Mutating a minibinder against a putative phage head-tail adaptor

The target was a putative phage head-tail adaptor: MADNRSAGSLYYKVALYKREMVSDGMGNEVGQWVEQFQTRAEFIHLRGGESVLAARLQGKHTQVIRVRNSSNTRLISTDWMLRDVRTGKSFNIRDIEHEVNRQFISLTCESGVATG

The starting minibinder was: HSPRERFKRELIDLIDQLFLGVLNVTLEDEDKIVDTAMAAWDNGGADFDETVERIRRLILEFERNNPGDAAKVRAQREDFLREAKELFERLRQ

This is the structural model for those sequences.
């Protein structure tokens, strides 16, 4: 059987942000989102059934975002945020799953209320 | 999708195969390849063979700069170039 992987294309670009405590210049530390890297990503937002269920439970949209496993993406944790580079839309990362053979990482994300 | 957009999308799929399991590839490394191929598409695509050679040089530069990943990329490089050329020709015609 031919390998049909075109539907899983890493077409989009995302920026990954870590919340870091940085000085405000007055002896205080404040949390800021600090960009760590950008990478290509696949957005699986045609899962409308899953989004509808999530909206009913929490009033939020769930988005699966898939990235290549790399020295950068292996650092992603659930307290990071990602942003779609083209649209500026922000997502909170709720779960991280390494796929079989560790070639890809699937991020279960929700569109974030805090960043709008 | 337009033929241009189909070419770009399928090219990105081929790049994913080229760099499968490669840990140190960056978005910039990938974009150099995409931009080179799309420039050829946008300029009328007179001779993709020259574009293939330019892309080969970009990939060889990556291998030189990333010796820990070089064997994985080398294993896929010539298949990628052949498939990219076949893709270009198919979607232009």
């Amino acid at each position: 059987m031919a390998d049909n992987r075109s539907a899983g294309s890493l077409y989009y670009k995302v920026a990954l942000y870590k919340r870091e405590m940085v000085s405000d210049g007055m002896g205080n530390e404040v949390g800021q989102w600090v960009e760590q890297f950008q990478t290509r990503a696949e957005f699986i937002h045609l899962r409308g059934g899953e989004s509808v269920l999530a909206a009913r439970l929490q009033g939020k949209h769930t988005q699966v975002i898939r990235v290549r496993n790399s020295s950068n993406t292996r650092l992603i944790s659930t307290d990071w945020m990602l942003r779609d580079v083209r649209t500026g839309k922000s997502f909170n990362i709720r779960d991280i799953e390494h796929e079989v053979n560790r070639q890809f990482i699937s991020l279960t994300c929700e569109s974030g209320v805090a960043t709008g | 999708h337009s033929p241009r957009e189909r070419f770009k999308r399928e090219l990105i799929d081929l790049i994913d195969q080229l760099f499968l399991g490669v840990l140190n590839v960056t978005l910039e490394d990938e974009d150099k390849i995409v931009d080179t191929a799309m420039a050829a598409w946008d300029n009328g695509g007179a001779d993709f063979d020259e574009t293939v050679e330019r892309i080969r040089r970009l990939i060889l530069e990556f291998e030189r700069n990333n010796p820990g990943d070089a064997a994985k990329v080398r294993a896929q490089r010539e298949d990628f170039l052949r498939e990219a050329k076949e893709l270009f020709e198919r979607l232009r015609q």

All structures, and all gains or losses in binding, were computed rather than measured.

1. Should L27N be adopted, the prediction ran, the target would be held far more weakly than by the starting sequence, the initial working design. Leu27, in binder helix 2, had rested against target Lys13, Gln38 and Arg40, whereas the mutant could not be placed reliably. Short, polar asparagine probably could not cover the hydrocarbon stretches of those long side chains.

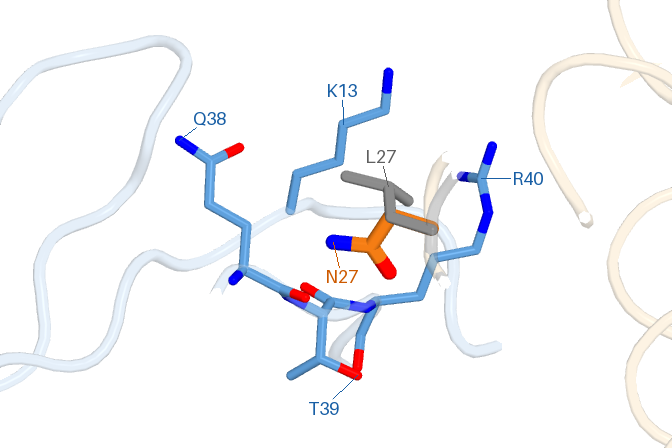
L27N overlaid on the earlier pose, with the old side chain gray, the new one orange, and target Lys13, Gln38 and Arg40 blue. These views use one predicted model apiece and draw its polar contacts as dashes; the discussion ignores those that don't recur across predictions.

2. Carrying I12R, the modelled complex appeared much less stable than that of the working design. Ile12, in binder helix 1, had nestled against target Tyr11 and Arg40, and no dependable binding mode emerged with arginine. A positive charge beside Arg40 may have compounded the loss of nonpolar contact.

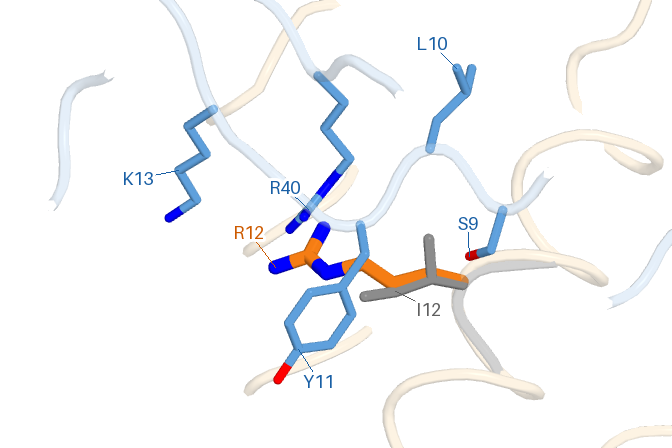
I12R overlaid on the earlier pose, near target Tyr11 and Arg40.

3. Looking at E30T, the computed binding verdict was unfavorable. Glu30, in binder helix 2, had lain against target Arg40 and formed salt bridges with Arg40 and Arg68. The mutant's placement was uncertain, but threonine presumably lacked the reach and charge to serve those arginines.

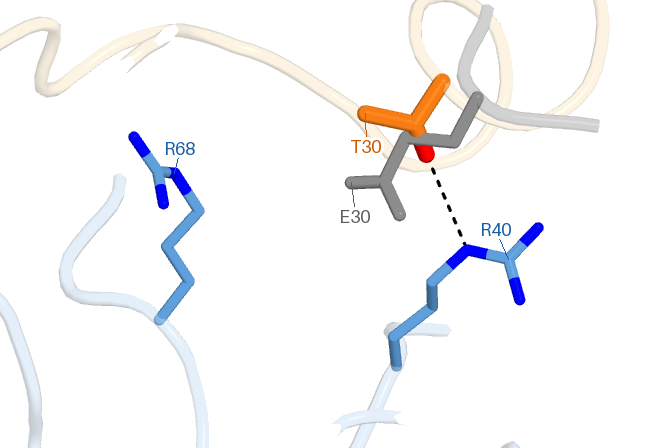
E30T with target Arg40 and Arg68.

4. Due to G21H, the predicted interaction was undermined. Gly21, in the binder loop between helices 1 and 2, had hydrogen-bonded through its backbone to target Gln103. Histidine left the docking unresolved, perhaps because the loop needed a backbone shape that glycine adopts more easily.

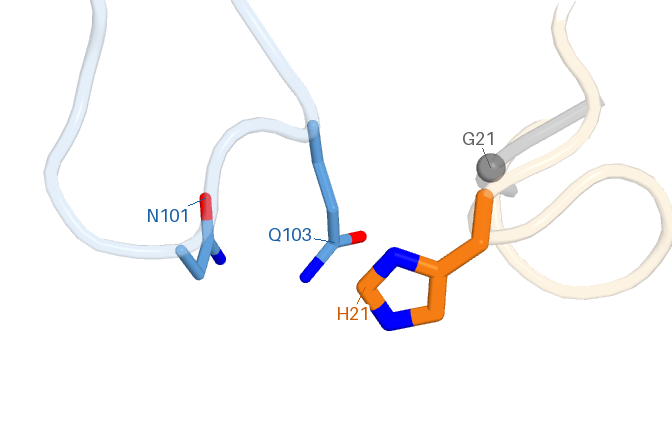
G21H with target Asn101 and Gln103.

5. The bottom line on I12T was much poorer predicted binding. Binder Ile12 had touched target Tyr11 and Arg40, but threonine yielded no trustworthy arrangement. It is branched like isoleucine, yet smaller and more polar, which suggested that branching alone was insufficient.

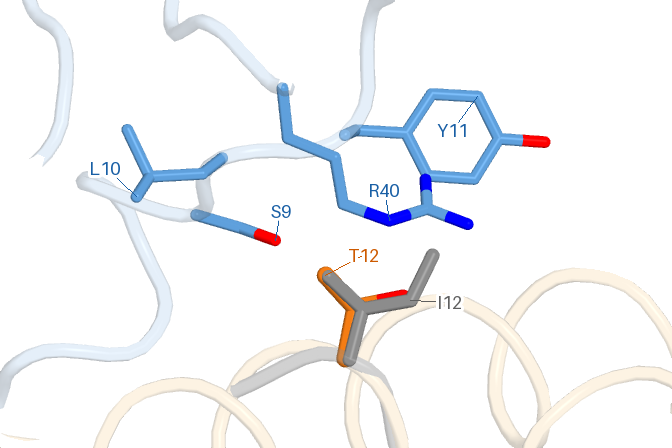
I12T overlaid on the earlier pose, near target Tyr11 and Arg40.

6. The E5M design, set against the working design, was predicted to be a roughly equivalent binder. Glu5, in binder helix 1, had only grazed target Tyr11, and methionine made no lasting contact, so little seemed to be at stake. The mutation was not kept.

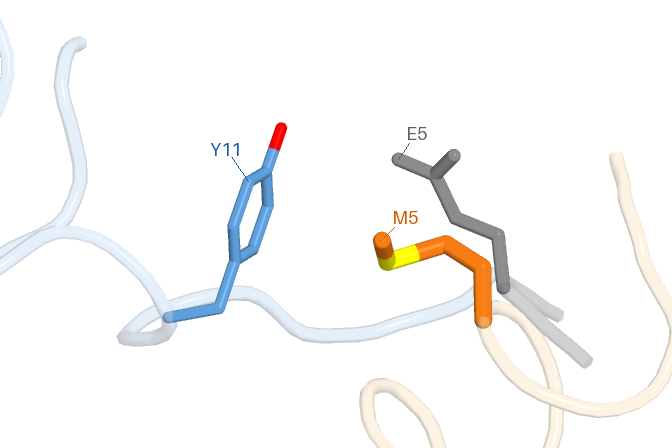
E5M with target Tyr11.

7. Were E30R adopted, the target was expected to be held far more weakly. Binder Glu30 had paired with target Arg40 and Arg68, and the mutant had no clear docking position. Reversing the charge probably turned attraction into repulsion, consistent with a heavier penalty than threonine had incurred.

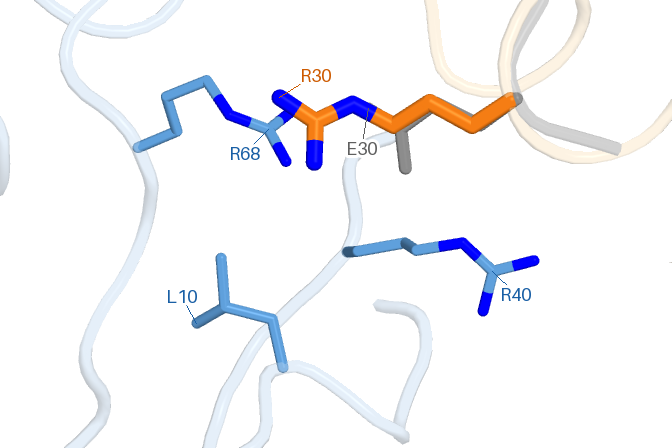
E30R overlaid on the earlier pose, near target Arg40 and Arg68.

8. Carrying I12Y, the modelled complex appeared about as stable as that of the working design. Tyrosine kept the contact with target Arg40 but not Tyr11. Binder Asp16 gained a salt bridge to Arg40 as binder Asp31 lost its own, while binder Leu20 and Leu23 left target Phe104 and Ser70, respectively. These shifts may have balanced out, and Ile12 stayed.

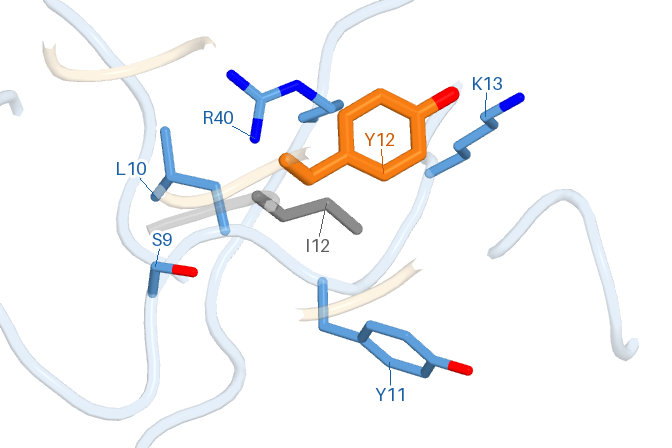
I12Y with target Tyr11, Lys13 and Arg40.

9. For Q76K/E83R, the computed binding verdict was favorable, and this became the working design. Neither position, both in binder helix 4, touched the target consistently before or after. Elsewhere, binder Leu20 gained contact with target Arg68, and binder Leu23 lost contact with target Arg74. The contacts did not readily explain the gain, and neither mutation could be credited alone.

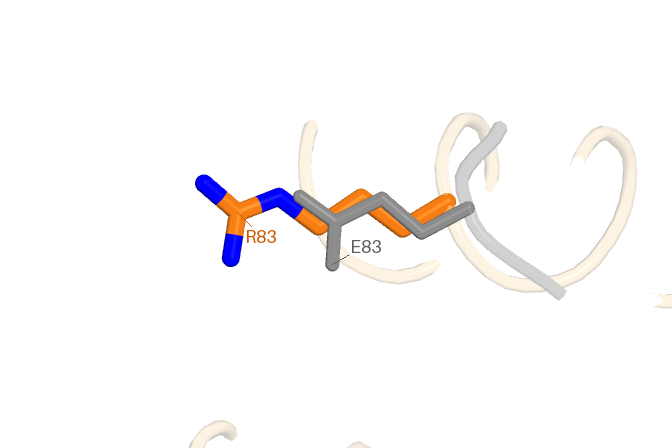
E83R, with no target residue near enough to draw.

10. Due to E30N, the predicted interaction was severely undermined relative to the new working design. Binder Glu30 had still bridged target Arg40 and Arg68, while asparagine gave no reliable complex. Together with the threonine and arginine results, this pointed to a need for negative charge, reach, or both.

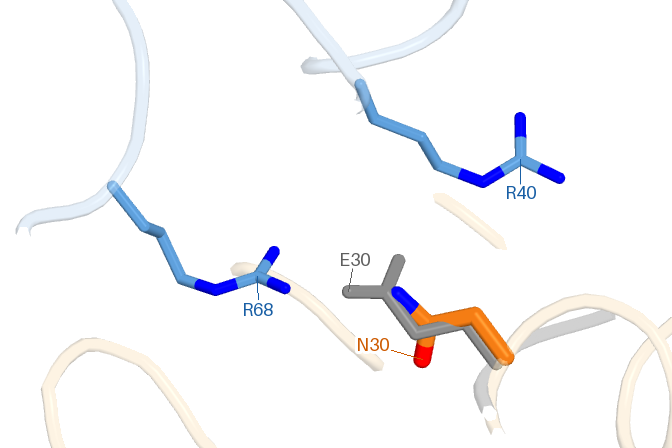
E30N overlaid on the earlier pose, near target Arg40 and Arg68.

11. The bottom line on I12F was a steep fall in predicted binding. Binder Ile12's fit against target Tyr11 and Arg40 gave way to an uncertain placement, so hydrophobicity alone seemed inadequate. The contacts did not reveal why the similar tyrosine had been tolerated, although it had been tried before helix 4 changed.

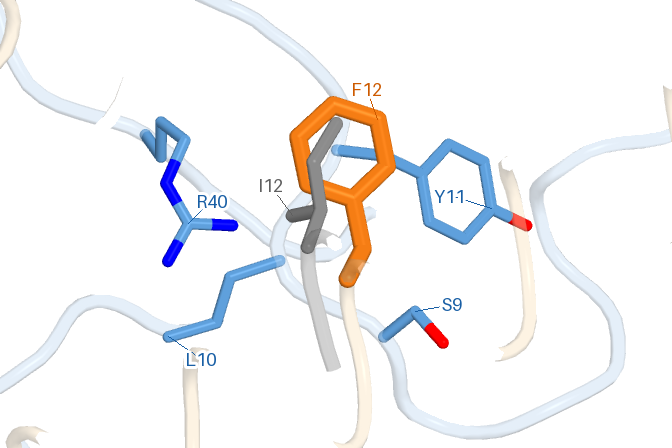
I12F with target Leu10, Tyr11 and Arg40.

12. The I12W design, set against the working design, was predicted to be a far weaker binder. It found no convincing position on the target. The broad, rigid indole ring may have fitted poorly where binder Ile12 had met target Tyr11 and Arg40.

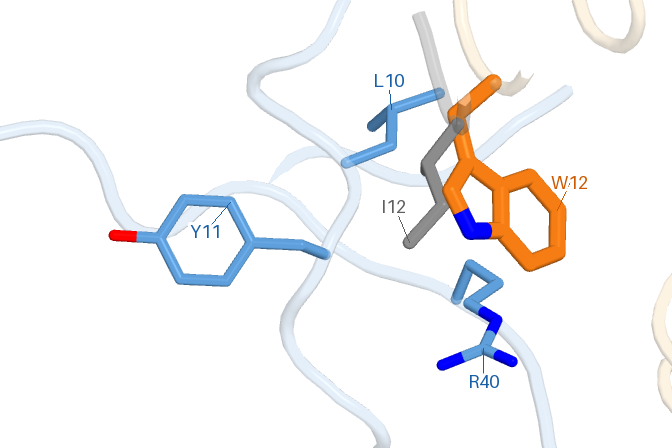
I12W with target Leu10, Tyr11 and Arg40.

13. Should I12Q be adopted, the calculation indicated, the target would be held much more loosely. No credible arrangement replaced binder Ile12's contacts with target Tyr11 and Arg40. Flexible, polar glutamine was probably a poor substitute for a compact nonpolar surface.

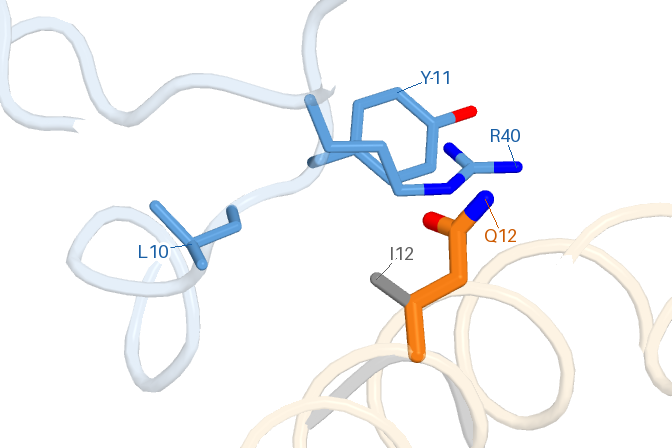
I12Q overlaid on the earlier pose, near target Tyr11 and Arg40.

14. Carrying L23M/D31S, the modelled complex appeared far less stable than that of the working design. Binder loop residue Leu23 had leaned on target Ser70 and hydrogen-bonded through its backbone to Ser71. Asp31, in binder helix 2, had formed salt bridges with target Lys13 and Arg40. The mutant's docking was unresolved, and although losing the acid was a plausible cause, the two mutations could not be separated.

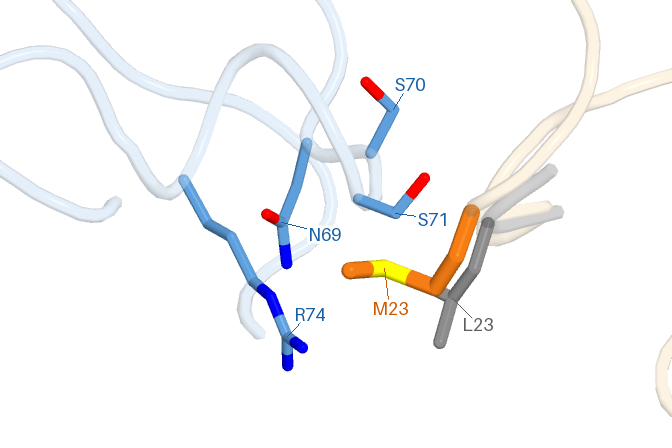
L23M overlaid on the earlier pose, near target Ser70, Ser71 and Arg74.

15. Looking at D13Q, the computed binding verdict was about neutral. In binder helix 1, Asp13's hydrogen bond to target Ser9 became a simple packing contact. Binder Asp16 gained a hydrogen bond to the target Leu10 backbone and binder Leu23 regained target Arg74, while binder Leu20 left target Arg68. The exchanges apparently offset one another, and Asp13 was retained.

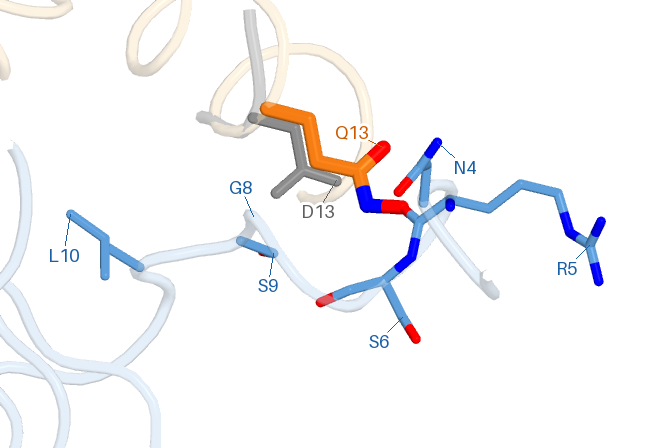
D13Q with target Gly8, Ser9 and Leu10.

16. Due to N24G, the predicted interaction was reinforced, and the mutation joined the working design. Binder loop residue Asn24 had hydrogen-bonded to target Ser71, which glycine merely brushed. The contacts therefore did not account for the gain, though glycine may have relieved strain in the loop.

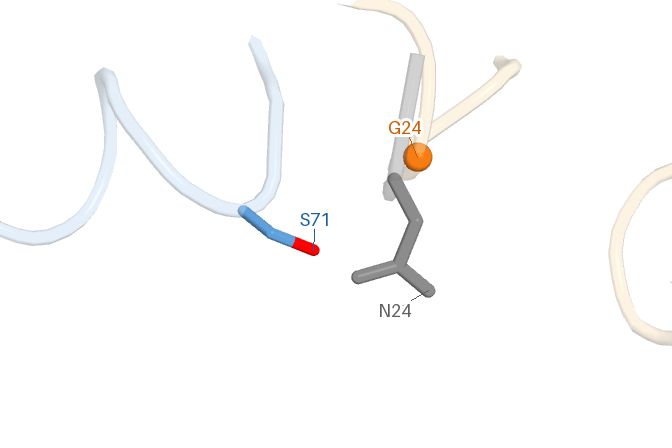
N24G with target Ser71.

17. The bottom line on D16N was improved predicted binding, and it too was carried forward. In binder helix 1, Asp16 had touched target Leu10 and formed a salt bridge with Arg68. Asparagine stayed against Leu10 and hydrogen-bonded to both its backbone and Arg68. Binder Glu5 and Lys8 lost their contacts with target Tyr11, and binder Glu30 its salt bridge to target Arg40. An amide can donate as well as accept hydrogen bonds, which may have outweighed those losses.

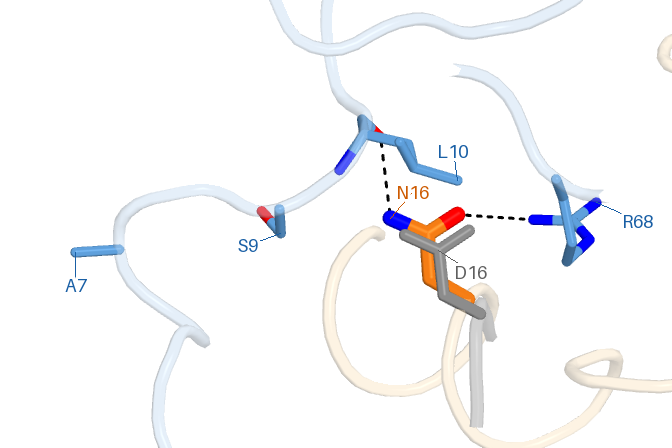
D16N with target Ser9, Leu10 and Arg68.

18. The F19I/D31R design, set against the working design, was predicted to be a much weaker binder. Phe19, in binder helix 1, had scarcely reached target Arg68, whereas binder Asp31 had paired with target Lys13 and Arg40. The mutant could not be docked with any certainty. Repulsion from the new arginine was a likely contributor, but neither mutation was tested alone.

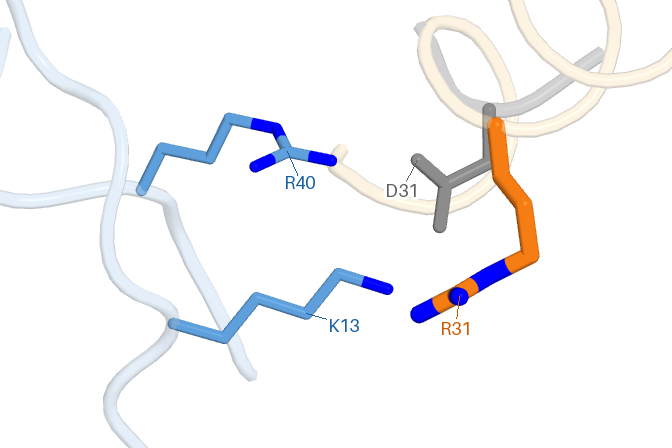
D31R overlaid on the earlier pose, near target Lys13 and Arg40.

19. Were I12W adopted in the updated working design, the target was expected to be held more weakly. This time tryptophan lay against target Tyr11 and Arg40 as isoleucine had, but binder Asp31 lost its salt bridge to target Lys13. Accommodating the ring may have disturbed the neighboring interface, and Ile12 remained.

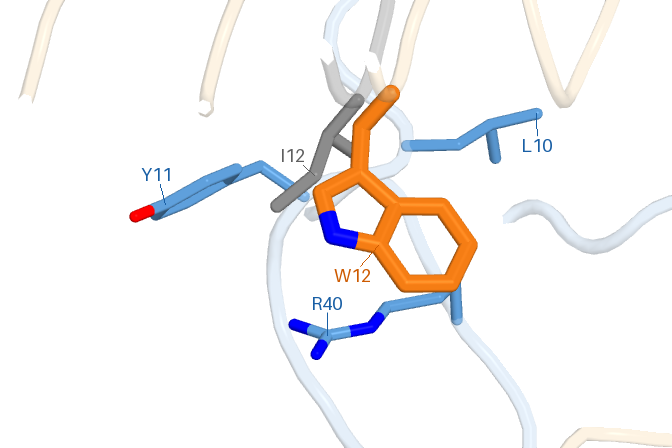
I12W with target Leu10, Tyr11 and Arg40.

The best design overall carried D16N/N24G/Q76K/E83R and was predicted to bind far better than the start, through a confidently modelled interface: HSPRERFKRELIDLINQLFLGVLGVTLEDEDKIVDTAMAAWDNGGADFDETVERIRRLILEFERNNPGDAAKVRAKREDFLRRAKELFERLRQ

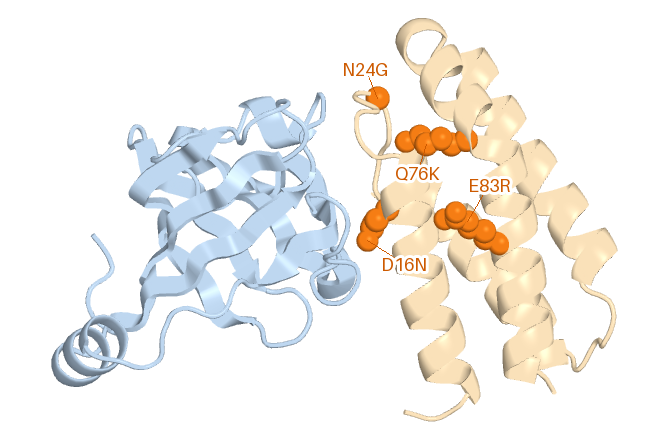
The final complex, with the target pale blue, the binder pale orange and the side chains changed from the start as orange spheres.

The predictions favored a binder that laid aliphatic side chains on the target's strands and loops. Binder Ile12 met target Tyr11 and Arg40, and binder Leu27 met target Lys13, Gln38 and Arg40. In the binder loop, Leu20 covered target Arg68, Gln103 and Phe104, while Leu23 touched target Asn69 and Ser70 and hydrogen-bonded through its backbone to Ser71. Binder Arg9 also rested on target Tyr11, although positions 9, 20 and 23 were never tested individually.

Around this packing, the predictions favored binder Glu30 facing target Arg68 and, less certainly, binder Asp31 facing target Lys13 and Arg40. They preferred a neutral amide at binder position 16 and glycine at 21 and 24, and the Lys76/Arg83 pair helped for unclear reasons. The binder changes to avoid were removing or reversing the charge at 30 and probably 31, placing a small polar residue at 27, and replacing Ile12, where only tyrosine broke even among the substitutes tried.